Client: What surface does this minibinder cover on its target, a PA2169 family four-helix-bundle protein from Bacteroidota?

The target sequence is MDKEKSIDVLNTLIEINNDRIEGYETASEETEEKDLKTLFSQLMKTSQKCKTELVNEVQKLGGTPIEGTRTTGKFFRVWMDVKAALTGKDRKAILNSCEFGEDVAVATYVKVLKNDIEDITSEHQDLLKAQYALIKADHDKVKGLRDMSS

The starting binder is SELEEFYRKLRNIVRFLRRPPDDDLVSTIAFYILFLIEEVGVDDEEIRDLRDQIGDEDDPEDSAEELRDVLEDFLERVEQ

Predicted complex (target, then binder):
């Protein structure tokens, strides 16, 4: 196990969670639909929990956790489609754009757990699997609401 | 259907790639396409060709322009 590679892996996940927090904070403030406000607040809280856990683990390794975005986050462009859809007030378009963002978050966790598993400890693998389960559940809620909007 | 959902997600990716993101995100999107191909689970020549053009899960395509071109060509072939 290489501590520097482990820190890089964990920071990648901090970054996606930072972008998710900022994206859903903005979306929660801008949507006029109460059920979407509740959903977005829940999704933001999931990422806040995951980020806190990841920051703690980076610090234990002696690394420097990524501090949100110094500019636009790497995944910022993923969330710009959500903001545009909110302006149009089209519920299905909003949920389609959110689902895309959720797909990217899920894929990021899967990629780490599949391609970088040798770079993290078994304890970190267990943590990331638990976080993946929470994010996948959030993804499935968004997809479910989108499917009902037909 | 599973195929229609797969095509819808690919169309969303093509639209997103018109303003190419950072290389790290392009690589993640390429991995996401490979994930979608596995998820749809259809043994089809066009989908196998798409997978080959995207690359391996541990070394996926990282050029946004190349990825967009590959997806557009695929969608044009299967939606006719």

Consultant: It covers a mostly helical face and a neighbouring loop, where hydrophobic side chains lie among charged ones. All structures and effects described here come from computer predictions of the interface, not from measurements. Each design is compared with the parent sequence, meaning the best binder so far.

Client: What happens with E to I at position 38, in the binder's second helix?

Consultant: Predicted binding is far weaker. E38 forms a salt bridge with target K114, which isoleucine cannot do. The variant has no reliable placement on the target, though, so whether that bridge explains the drop is unclear.

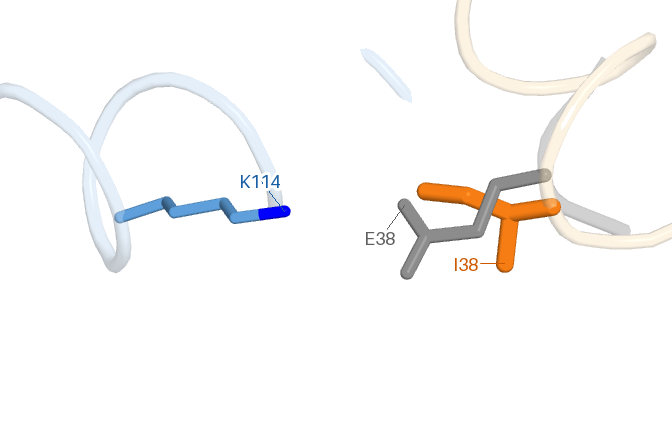
E to I at position 38 near target K114, overlaid on the parent's pose, with the old side chain gray, the new one orange and target residues blue. Throughout, dashed lines are the polar contacts of just the one model drawn; the text follows the consensus of the predictions, so the two can differ.

Client: And Y to V at position 32, in the same helix?

Consultant: This design comes out far behind in the prediction. Y32 hydrogen-bonds to target D103 and rests against D103 and A107. Valine is shorter and has no hydroxyl, so it probably does neither job, although its modelled position is uncertain.

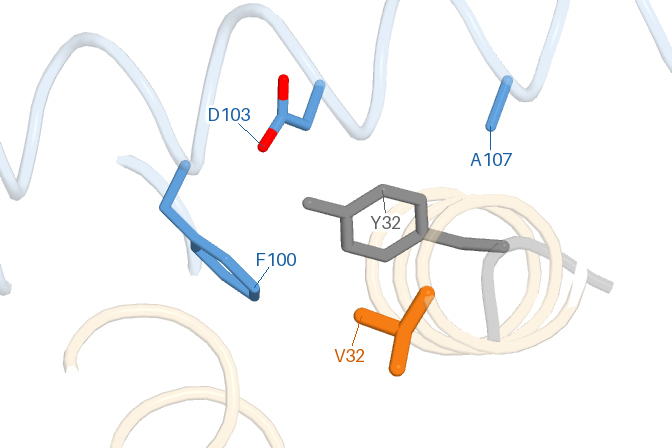
Y to V at position 32, overlaid on the parent's pose, with target F100, D103 and A107.

Client: What about P to E at position 20, in the loop after the first helix?

Consultant: Predicted affinity is essentially unchanged. Proline only grazes target R77, while glutamate gains a backbone hydrogen bond to it. Binder E38 also loses its bridge to target K114, which suggests that pairing is not essential. The parent sequence stays.

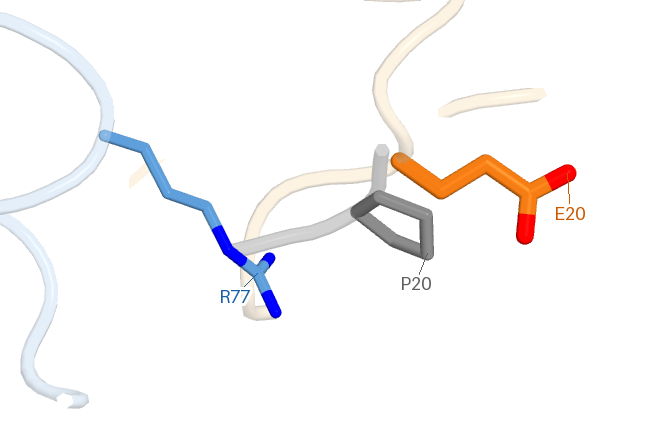
P to E at position 20, beside target R77.

Client: How does Y to K at position 32 fare?

Consultant: It is predicted to bind much worse. Lysine could in principle pair with target D103, but no dependable arrangement emerges. Taken with valine, this suggests that the site suits tyrosine's combination of a broad ring and a hydrogen-bonding tip.

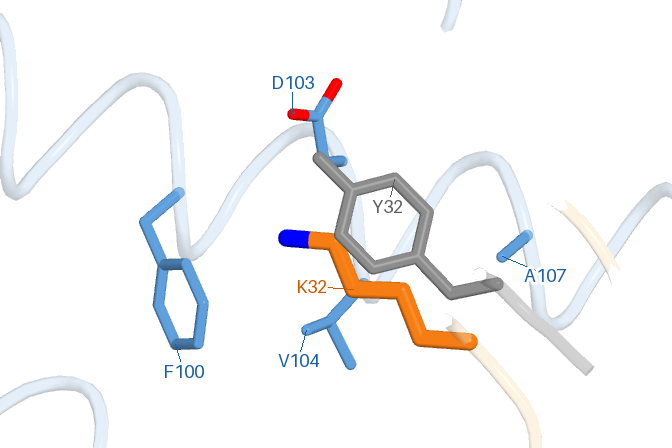
Y to K at position 32, with target F100, D103, V104 and A107.

Client: Suppose P to N at position 20 comes with T to I at position 28.

Consultant: The modelled interaction gets much stronger, and this becomes the parent sequence. N20 settles against target R77. On the second helix, T28 only skims target V104, T108 and K111, whereas the more hydrophobic I28 lies against F75 and K111. Binder D22 and D24 gain salt bridges to target R77, and binder F31 reaches target A107, while the E38 bridge disappears. Closer packing may be the reason, but neither swap can be credited alone.

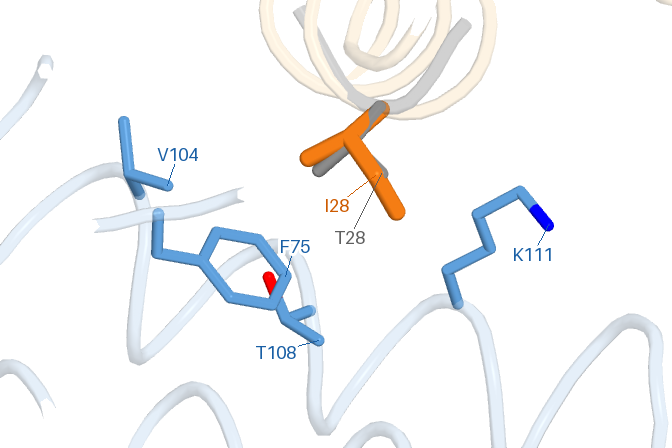
T to I at position 28, with target F75, V104, T108 and K111.

Client: What of F to V at position 16, together with F to Y at position 31?

Consultant: Predicted affinity is far lower. F16, on the first helix, spans target R77, V78 and F100, but valine reaches only F100. F31, on the second, covers target A107, V110, K111 and K114, but tyrosine keeps only K111. Binder N20 and L25 also lose their packing, though the E38 bridge returns. Reduced hydrophobic coverage is a likely cause, with each swap's share unknown.

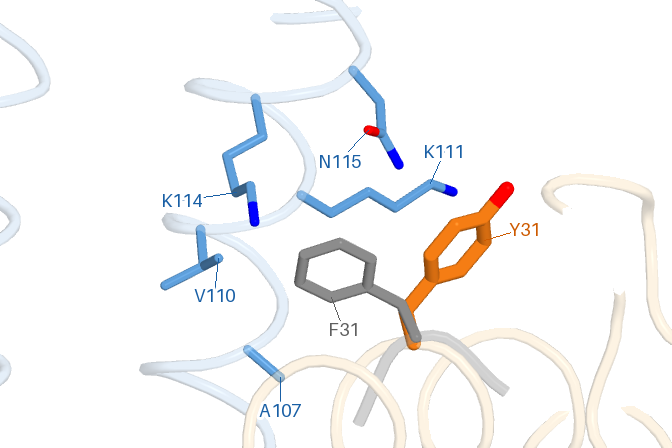
F to Y at position 31, with target A107, V110, K111, K114 and N115.

Client: And F to M at position 35, on the second helix?

Consultant: That design is predicted to bind better and becomes the parent sequence. Phenylalanine merely brushes target V106 and V110, while methionine fits against A107 and V110. Its flexible chain probably follows this small hydrophobic patch more closely than a rigid ring. The gain comes despite binder D24 losing its bridge to target R77.

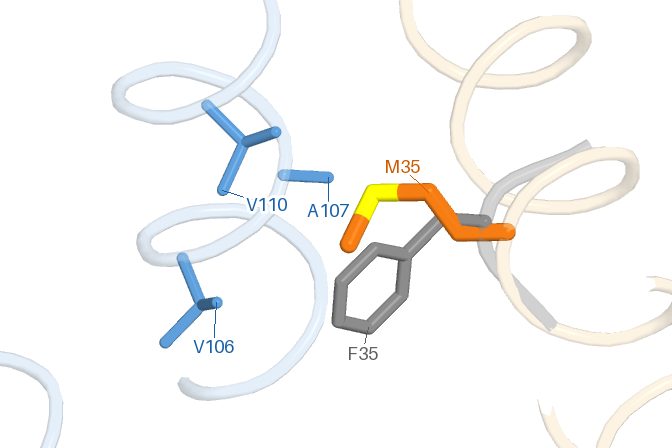
F to M at position 35, with target V106, A107 and V110.

Client: What follows from I to F at position 28 plus Y to G at position 32?

Consultant: The modelled interaction gets much weaker. In the parent sequence, I28 now sits against target T108 and K111, and Y32 against target F100, D103 and A107. The variant cannot be placed with confidence. Glycine removes the side chain and tends to loosen helices, which fits the earlier losses at position 32, but the bulkier F28 may contribute.

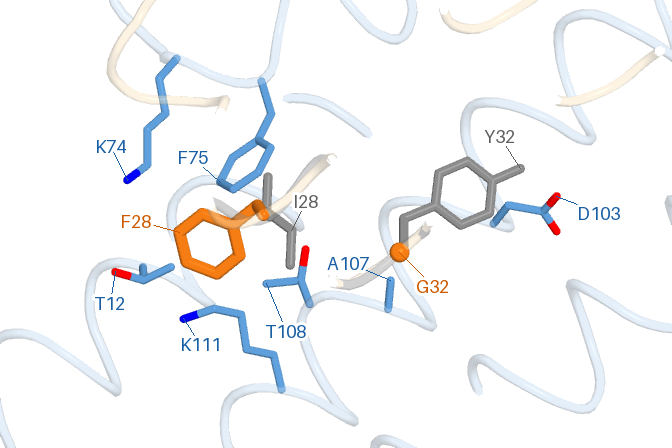
I to F at position 28 and Y to G at position 32, overlaid on the parent's pose, with target residues including F75, D103, A107, T108 and K111.

Client: How about I to L at position 29 with M to L at position 35?

Consultant: It comes out about level in the prediction, so neither swap is kept. Position 29, also on the second helix, remains at the fringe of the interface near target V104. L35 meets target A107 and V110 as methionine does, suggesting that either nonaromatic, hydrophobic chain fits. Binder E57 loses its salt bridge to target K114.

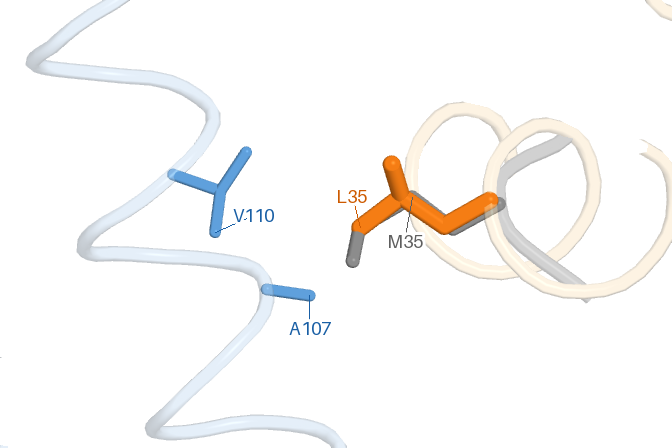
M to L at position 35, with target A107 and V110.

Client: What does K to E at position 9 do, on the first helix?

Consultant: Predicted binding becomes far weaker. K9 forms salt bridges with target E99 and D103, and glutamate puts a negative charge beside those same acids. Binder R8 also loses its bridge to target E99. Although E9 pairs with target R146, that apparently cannot offset the repulsion and lost pairings.

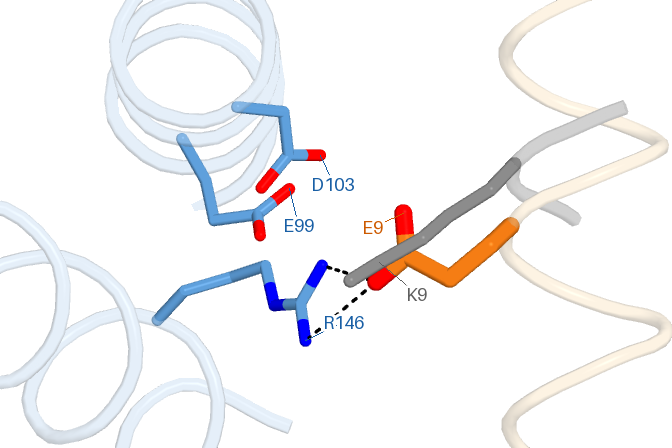
K to E at position 9, with target E99, D103 and R146.

Client: And R to I at position 19, alongside E to R at position 57?

Consultant: The modelled interaction hardly changes, and the parent sequence stands. R19, ending the first helix, pairs with target D81, and the binder's loop residue E57 pairs with target K114. Neither replacement keeps a consistent contact. These bridges may add little because water competes for charges at an interface's rim.

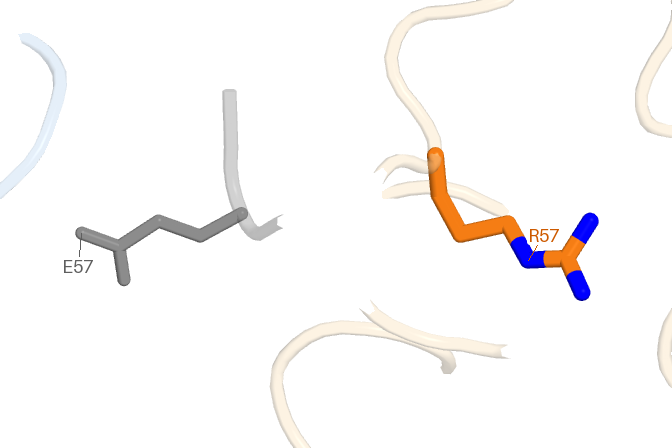
E to R at position 57, with the old binder overlaid on the new pose and no target residue near enough to draw.

Client: Where does I to Q at position 28 land?

Consultant: Behind the parent sequence in the prediction. Glutamine touches target F75 but gives up isoleucine's contacts with T108 and K111. A branched hydrocarbon probably suits threonine's methyl group and lysine's carbon chain better than a polar amide does.

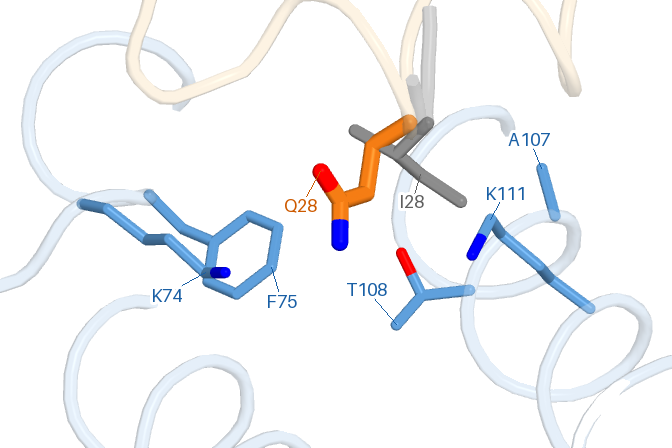
I to Q at position 28, with target K74, F75, A107, T108 and K111.

Client: What about N to Y at position 20 with D to Y at position 52?

Consultant: Predicted affinity stays about the same, and neither swap carries forward. N20 contacts and hydrogen-bonds to target R77, while tyrosine drops that bond and lies across R77 and M80, perhaps an even trade. Binder D22 gains contact with target R77, and the E57 bridge goes. Position 52, on the third helix, makes no lasting target contact either way.

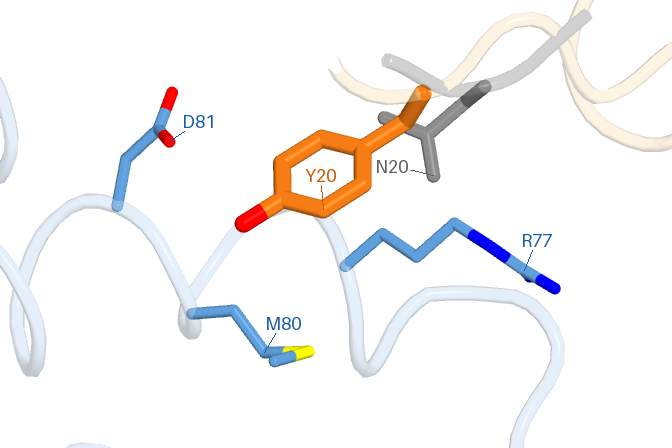
N to Y at position 20, with target R77, M80 and D81.

Client: How does K to Q at position 9 compare?

Consultant: It is predicted to bind far worse. Neutral glutamine only skims target E99 and D103, where lysine forms salt bridges. Since this swap adds no negative charge, it suggests that the positive charge itself matters here.

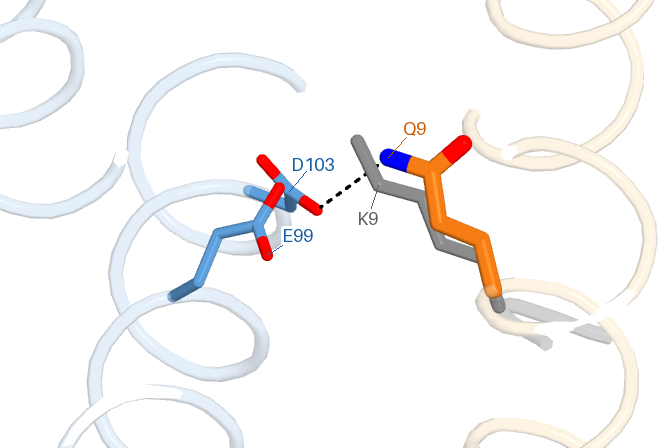
K to Q at position 9, with target E99 and D103.

Client: And N to Y at position 20 combined with F to Y at position 31?

Consultant: Predicted binding is weaker. Y20 stays against target R77 without the hydrogen bond. Y31 keeps target V110 and K111 but loses A107 and K114, and the E57 bridge is absent. Y20 appears in an earlier level design, while both designs with Y31 fall behind, so the added hydroxyl at 31 is the likelier cause, though no design isolates it.

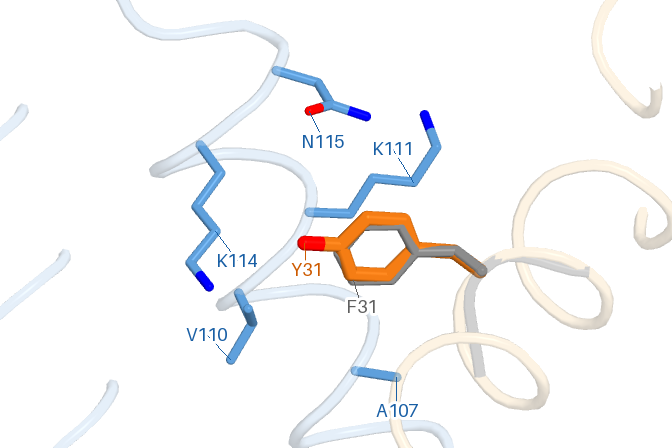
F to Y at position 31, beside target A107, V110, K111, K114 and N115.

Client: What happens with E to Q at position 5, on the first helix?

Consultant: The prediction shows no real change, so the parent sequence remains. E5 pairs with target R146 but also sits near the target's acidic E99 and D147. Glutamine just brushes D147, so the lost attraction and relieved repulsion may cancel.

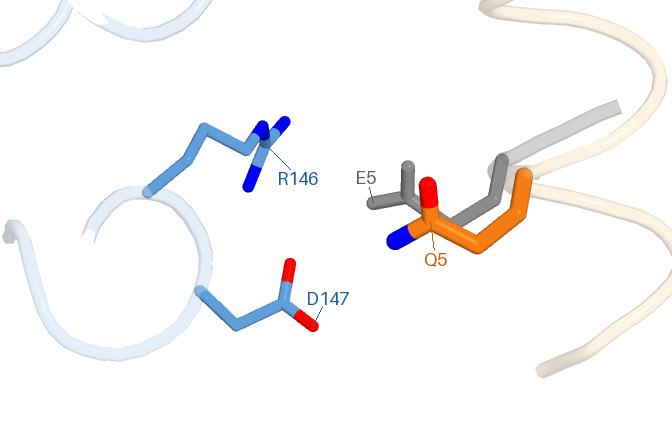
E to Q at position 5, with target R146 and D147.

Client: Which design ranks highest overall?

Consultant: The one carrying P to N at position 20, T to I at position 28 and F to M at position 35. Its predicted binding is far stronger than the starting binder's, and its interface is modelled with confidence.

Its sequence is SELEEFYRKLRNIVRFLRRNPDDDLVSIIAFYILMLIEEVGVDDEEIRDLRDQIGDEDDPEDSAEELRDVLEDFLERVEQ

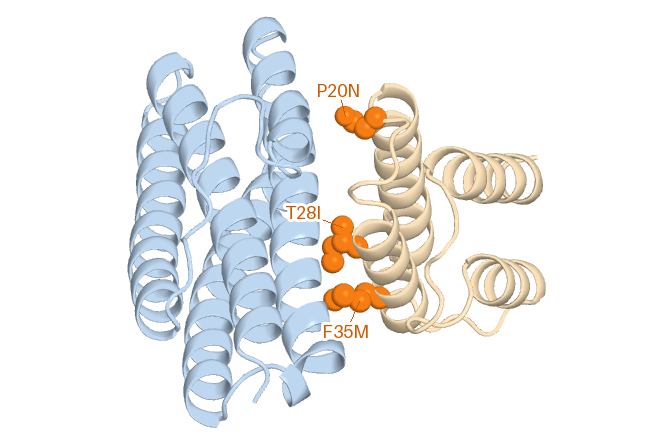
The whole final complex, with the target pale blue, the binder pale orange and side chains that differ from the start as orange spheres.

Client: So what does this target want from a binder?

Consultant: The predictions favor a positive charge at binder position 9, facing target E99 and D103, and tyrosine at 32, bonding to D103 beside F100 and A107. Around these they favor close hydrophobic packing: isoleucine at 28, methionine or leucine at 35 and, judging from combined swaps only, phenylalanine at 16 and 31. Positions 5, 19, 20, 29, 52 and 57 appear more tolerant.

They argue against a neutral or acidic residue at 9, replacing the tyrosine at 32, glutamine at 28 and probably tyrosine at 31. Isoleucine at 38 is also strongly disfavored, for reasons the contacts leave unexplained.